The target is a bacterial arsenate reductase: MSGQVTIYHNPRCGKSRDTLKLIEDKGISPAIVEYLKEPPSAAELTRILGLLGKRPAEILRKKEAAEAGIDPAGLDDDALIRAMVANPIVIERPIVVTDTKAALGRPPESVLAIL

The starting design is a 79-residue helical minibinder: SKEIEKIIEEVAQYLSDPYKVSQAFRSLLEKYKGDKKLLKFIRRLRKIYNLFYAKNPDLSPEELRRELMKKFEEELKKQ

Computed backbone of the complex, before any changes:
């Protein structure tokens, strides 16, 4: 077993809890980041998106973004990332990150491929 | 009017710190959750903030605060 596993976690989200349980059932003690309390930096989210192979609009929670006045059509990717880290509730969760890979836990089982 | 000015004052103290501004907006939305006009105003200010912050990464904290206050004061005048 090499590398550290981090989960960007929301304890009030069922898929986030299910994903954490799957990681722990594998015998892994992940670093748990409650991103709503300690949001990632713009640079950190940019790196995570690169590992996910996704643009920021692809992990944007659309209802929450609309409530925050964030319209992805009006922002380039760097600007959208800045808006997302300022309003971390709009970031889709959970995200599981290793040294070289990342996965969204939607469904939770998707993260098993990177563990 | 008086509540609208209090809302602007509450947010204004945090304008150079996006995380604290976001927390202030959430707190204000909870505080005024029964008042549709104030909620609409708070949401409009949040949209103005998020868009301007997102599009202007090179402004200093003082420039960011100054420009956002101008925009908030224009919204106040529409009330």
């Amino acid at each position: 077993m090499s590398g550290q596993v981090t989960i960007y976690h929301n304890p009030r989200c069922g898929k986030s809890r299910d994903t954490l349980k799957l990681i722990e059932d594998k015998g892994i003690s992940p670093a748990i980041v409650e991103y709503l309390k300690e949001p990632p930096s713009a640079a950190e989210l940019t790196r995570i998106l690169g590992l996910l192979g996704k643009r920021p609009a692809e992990i944007l929670r659309k209802k929450e973004a609309a409530e925050a006045g964030i319209d992805p059509a009006g922002l380039d990717d760097d600007a959208l990332i800045r808006a997302m880290v300022a309003n971390p509730i709009v970031i889709e969760r959970p995200i599981v990150v290793t040294d070289t890979k990342a996965a969204l836990g939607r469904p939770p089982e998707s993260v098993l491929a990177i563990l | 009017s008086k509540e609208i000015e209090k809302i602007i004052e509450e947010v204004a103290q945090y304008l150079s710190d996006p995380y604290k501004v976001s927390q202030a907006f959430r707190s204000l939305l909870e505080k005024y959750k029964g008042d549709k006009k104030l909620l609409k105003f708070i949401r409009r200010l949040r949209k103005i903030y998020n868009l301007f912050y997102a599009k202007n990464p090179d402004l200093s904290p003082e420039e960011l605060r100054r420009e956002l206050m101008k925009k908030f004061e224009e919204e106040l005048k529409k009330q």

The site centres on the target's E67 to P88, a stretch of helices and loops that presents backbone groups, the aliphatic I70 and L75, and the polar R82 and N87. The binder's third helix lies along it, with R46 hydrogen bonding to the backbone of target E67, N50 to target N87 and the backbone of A68, and A54 and K55 resting against target L75. From the second helix, P18 and S22 meet target A86, while Y19 reaches a separate target loop at L36, K37 and P39. All structures and binding outcomes here are computed, and none has been measured. Each variant is built on the best design so far, which I call the reference.

In the L45F variant, predicted recognition of the target is better than in the starting design. Position 45 is on the third helix, but neither leucine nor phenylalanine keeps any contact with the target, and binder Y53 actually loses its packing against target A86. The larger ring may settle the helix within the binder, though the contacts do not explain the gain. L45F goes into the reference.

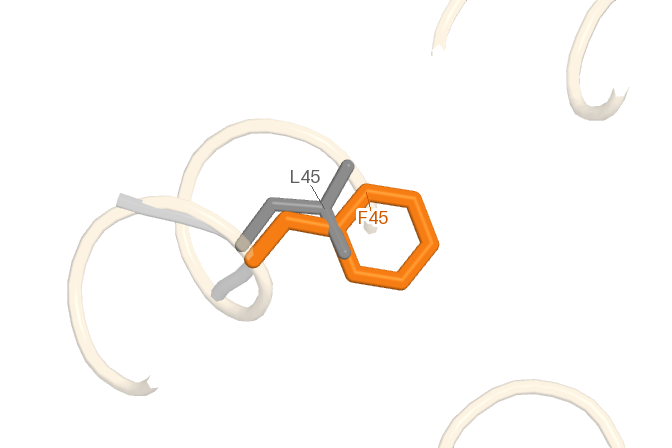
The L45F edit, with the old side chain in gray and the new in orange; target residues, blue in these close-ups, are too distant to appear here. Each close-up shows one of several predicted models, with close polar atoms joined by dashes; the description keeps to bonds found in a majority of the models.

K47N greatly weakens predicted affinity. The lysine, also on the third helix, lies against target G69, whereas with asparagine the binder cannot be placed reliably, so there are no new contacts to inspect. My inference is that length or positive charge matters beside a target segment bearing the acidic E67 and D71. The reference keeps K47.

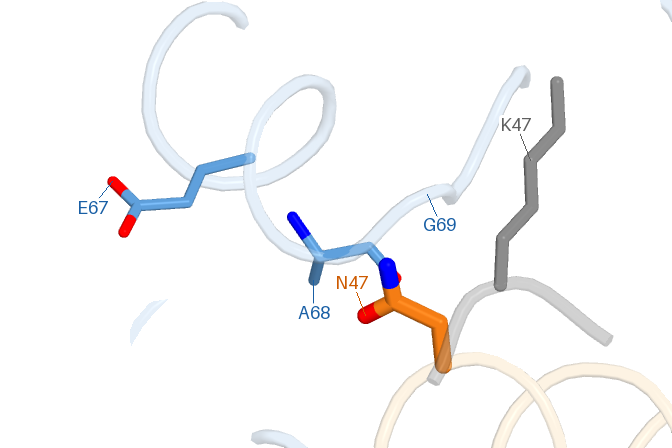
The K47N edit beside target E67, A68 and G69.

With L51M, modelled recognition is much improved over the reference. Leucine at this third-helix position reaches only target L75, while methionine keeps that contact and adds I70, D71 and G74. Its longer, unbranched side chain can probably follow the contour of the loop in a way that leucine cannot. The reference becomes L45F/L51M.

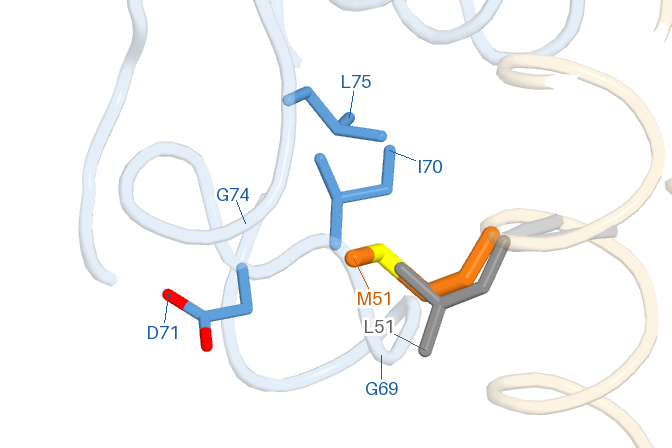
The L51M edit with target G69, I70, D71, G74 and L75.

The S22N variant shows essentially unchanged predicted binding. In the current reference, the serine hydrogen bonds to target N87, and asparagine simply packs there. Binder R46 trades its bond to the target's E67 backbone for one to N87, and binder N50 loses contact with target I70. This looks like a rearrangement with no net gain, and serine stays.

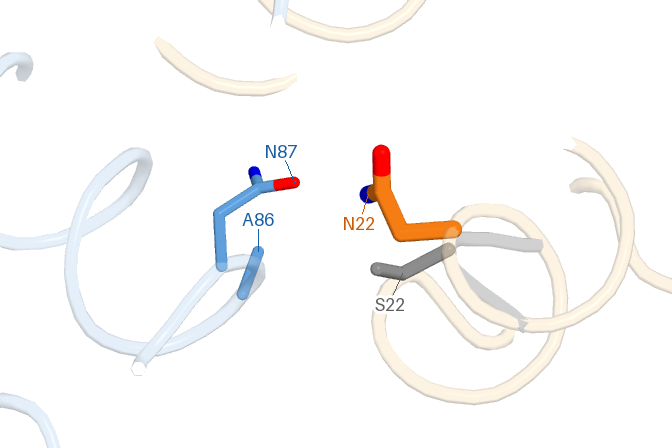
The S22N edit near target A86 and N87.

In the N50Y variant, computed recognition is far poorer. Asparagine bridges the target's A68 backbone and N87 with hydrogen bonds while touching I70. Tyrosine packs against all of these and A86, and binder Y53 regains target A86, but the polar bridge is gone. Extra packing apparently cannot replace a small, well-placed amide, so N50 is retained.

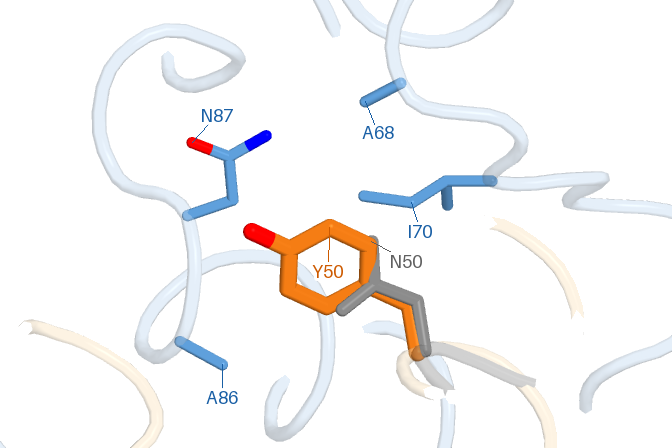
The N50Y edit among target A68, I70, A86 and N87.

Y19F/F52T leaves predicted affinity about where it is. Without its hydroxyl, the ring at 19 still lies on target P39 and also meets P88, as suits an aromatic face against prolines. Position 52, on the third helix, has no lasting target contact with either side chain. Elsewhere, binder Y53 picks up target R82 and binder A54 lets go of target A83. The effects of the two edits cannot be separated, and neither is kept.

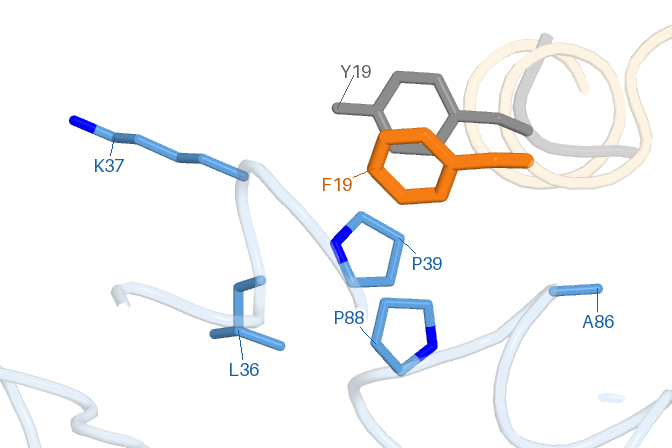
The Y19F edit with target L36, K37, P39, A86 and P88.

For K47D/A54N, modelled recognition is far poorer than in the reference. Before the edits, K47 touches target G69, and A54 fits against target L75, A79 and A83 while its backbone hydrogen bonds to R82. Afterwards, no trustworthy arrangement of the complex emerges. Aspartate could be repelled by the acidic segment, and asparagine could crowd a space suited to a methyl group, but either might account for the loss. Both are dropped.

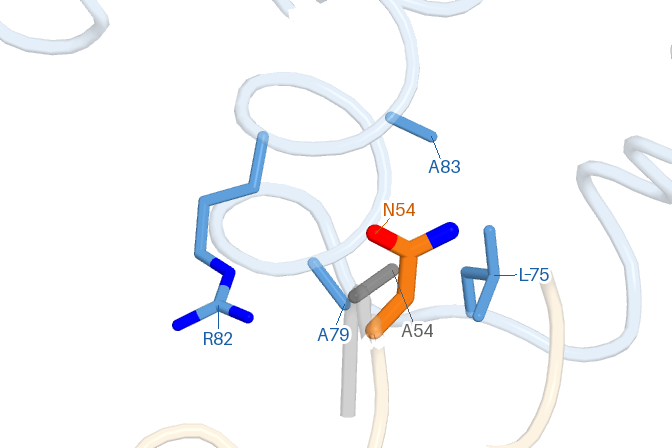
The A54N edit facing target L75, A79, R82 and A83.

The K77A variant shows about the same computed binding. This position on the binder's fourth helix does not engage the target as lysine or alanine, so trimming it plausibly costs the interface nothing. The reference is unchanged.

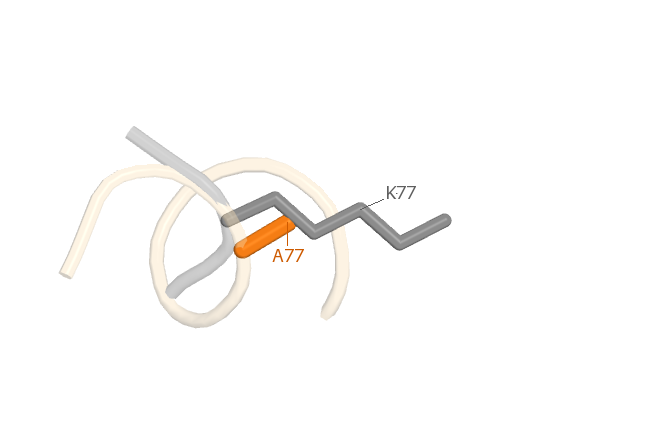
The K77A edit, with no target residue near enough to draw.

In the N50H/P57N variant, predicted recognition is much poorer. Histidine only grazes target A68 and N87, losing asparagine's hydrogen bonds and its contact with I70. In the loop after the third helix, residue 57 rests on target R82 whether it is proline or asparagine. Given N50Y, I suspect the broken bridge, although removing proline could also loosen the loop. Neither edit is carried forward.

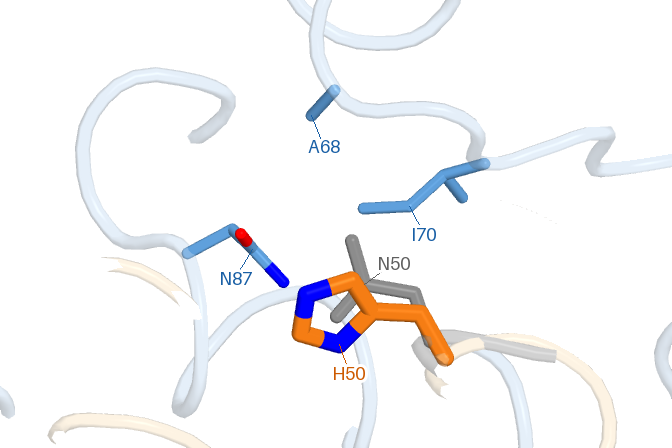
The N50H edit with target A68, I70 and N87.

V21A/L68V improves predicted affinity. These binder positions, on the second and fourth helices, both become smaller, and neither holds a target contact before or after. Binder Y53 gains packing on target R82, while binder P18 and A54 lose target A86 and A83, respectively. The helices may sit a little differently, but the contacts offer no clear explanation, and neither edit can take the credit alone. Both join L45F/L51M in the reference.

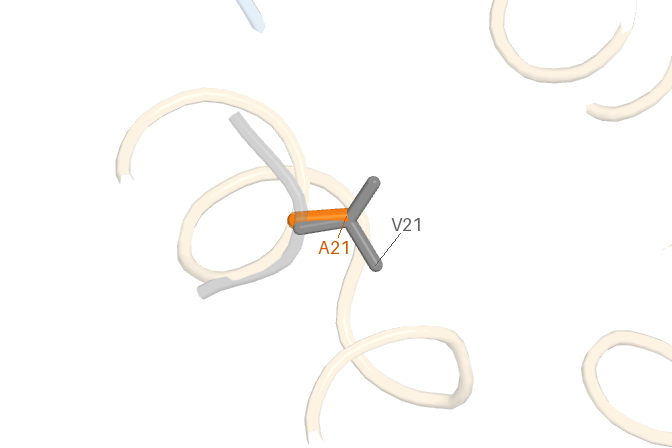
The V21A edit, with no target residue within drawing distance.

With S22N/S60T, computed recognition is roughly equal to that of the reference. Residue 22 again exchanges its hydrogen bond to target N87 for packing, as binder R46 gains a bond to N87 and binder N50 slips off target I70. The binder's loop position 60 makes no sustained target contact as serine or threonine. The pair is set aside.

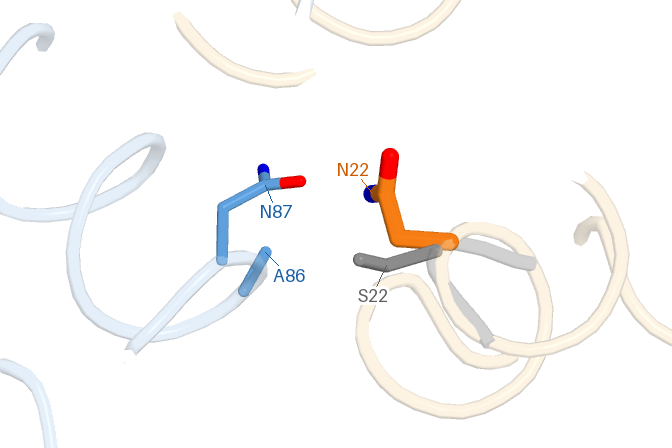
The S22N edit alongside target A86 and N87.

The K47R/F52T variant shows poorer predicted binding. Arginine lies on target G69 just as lysine does, and residue 52 remains off the interface, so the contacts do not account for the decline. Replacing a large aromatic with a β-branched threonine could weaken the third helix, although F52T was tolerated alongside Y19F in an earlier reference. Neither edit is adopted.

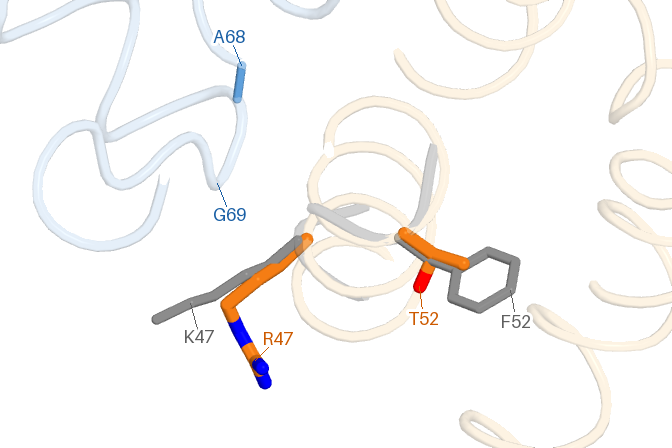
The K47R/F52T edits, with target A68 and G69.

In the K55D variant, modelled recognition is far poorer. Lysine, at the end of the third helix, packs against target L75, while aspartate only brushes G74, L75 and A79. The lysine's methylene groups probably supply a nonpolar surface that a short carboxylate cannot, and reversing the charge near the target's D76 to D78 may add repulsion. K55 stays.

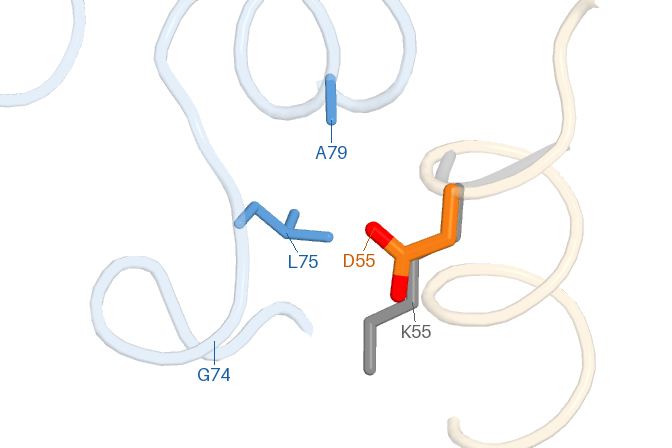
The K55D edit near target G74, L75 and A79.

K47R alone leaves expected affinity essentially as it is. Contact with target G69 persists, consistent with a position that accepts either long, basic side chain. This points to F52T, alone or in combination with arginine, as the likely source of the loss in K47R/F52T. The reference keeps its lysine.

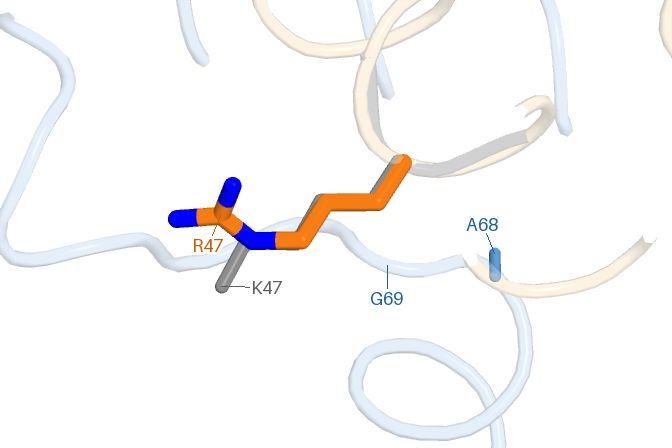
The K47R edit beside target A68 and G69.

With S22N alone, now on the background containing V21A/L68V, predicted recognition about matches the reference. This time asparagine both packs and hydrogen bonds at target N87. Binder R46 again switches from the target's E67 backbone to N87, and binder N50 loses target I70, so gains and losses may cancel. Serine is retained.

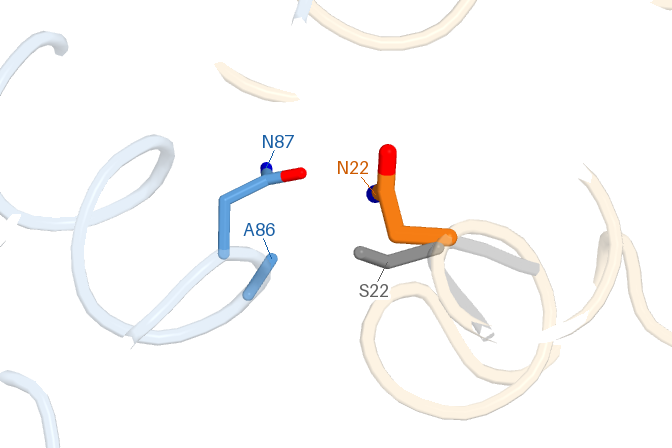
The S22N edit next to target A86 and N87.

The K2L variant shows no real change in computed binding. Position 2, at the start of the binder's first helix, has no persistent contact with the target in either form, so the added hydrophobic surface finds no partner there. The edit is not kept.

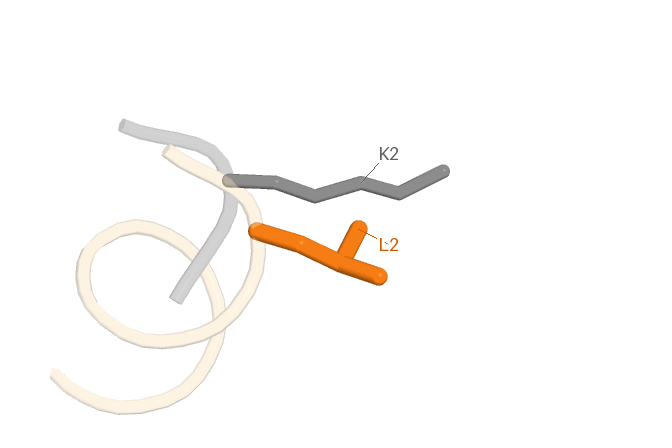
The K2L edit, with no target residue close enough to show.

The best design overall is V21A/L45F/L51M/L68V, which has a confidently modelled interface and is predicted to bind far better than the start: SKEIEKIIEEVAQYLSDPYKASQAFRSLLEKYKGDKKLLKFIRRFRKIYNMFYAKNPDLSPEELRREVMKKFEEELKKQ

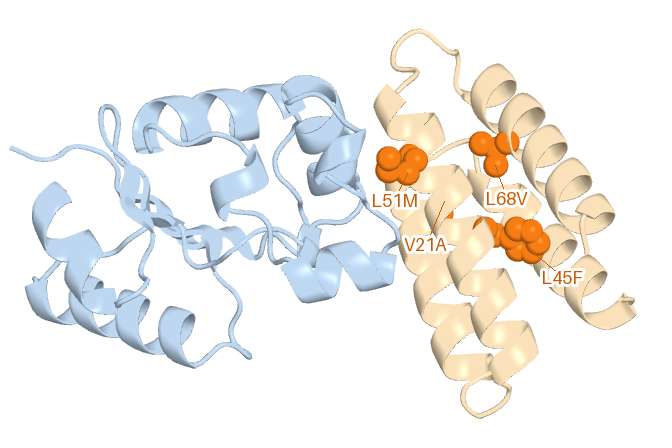
The final complex, with the target in pale blue, the binder in pale orange and the side chains of V21A/L45F/L51M/L68V as orange spheres.

For this target, the predictions favor an interface carried mainly by the binder's third helix. Position 50 wants asparagine to bridge the target's A68 backbone and N87, and position 51 does much better with a flexible methionine spread across target I70, D71, G74 and L75. Long, basic side chains suit the flanks, with lysine or arginine at 47 over target G69 and lysine at 55 against target L75. A small alanine at 54 is the prudent choice, though it was never changed alone. Binder R46 bonds to the target's E67 backbone, and Y53 and P57 pack around target R82, but their individual importance is untested.

The second helix appears more accommodating, with an aromatic ring at 19 against target P39 and P88, and serine or asparagine at 22 beside target N87. Positions without target contact also matter, since the predictions favor F45 and the A21/V68 pair and suggest caution about replacing F52 with threonine. The changes they argue against most strongly are aromatic rings in place of N50, short polar or acidic residues at 47, and aspartate at 55.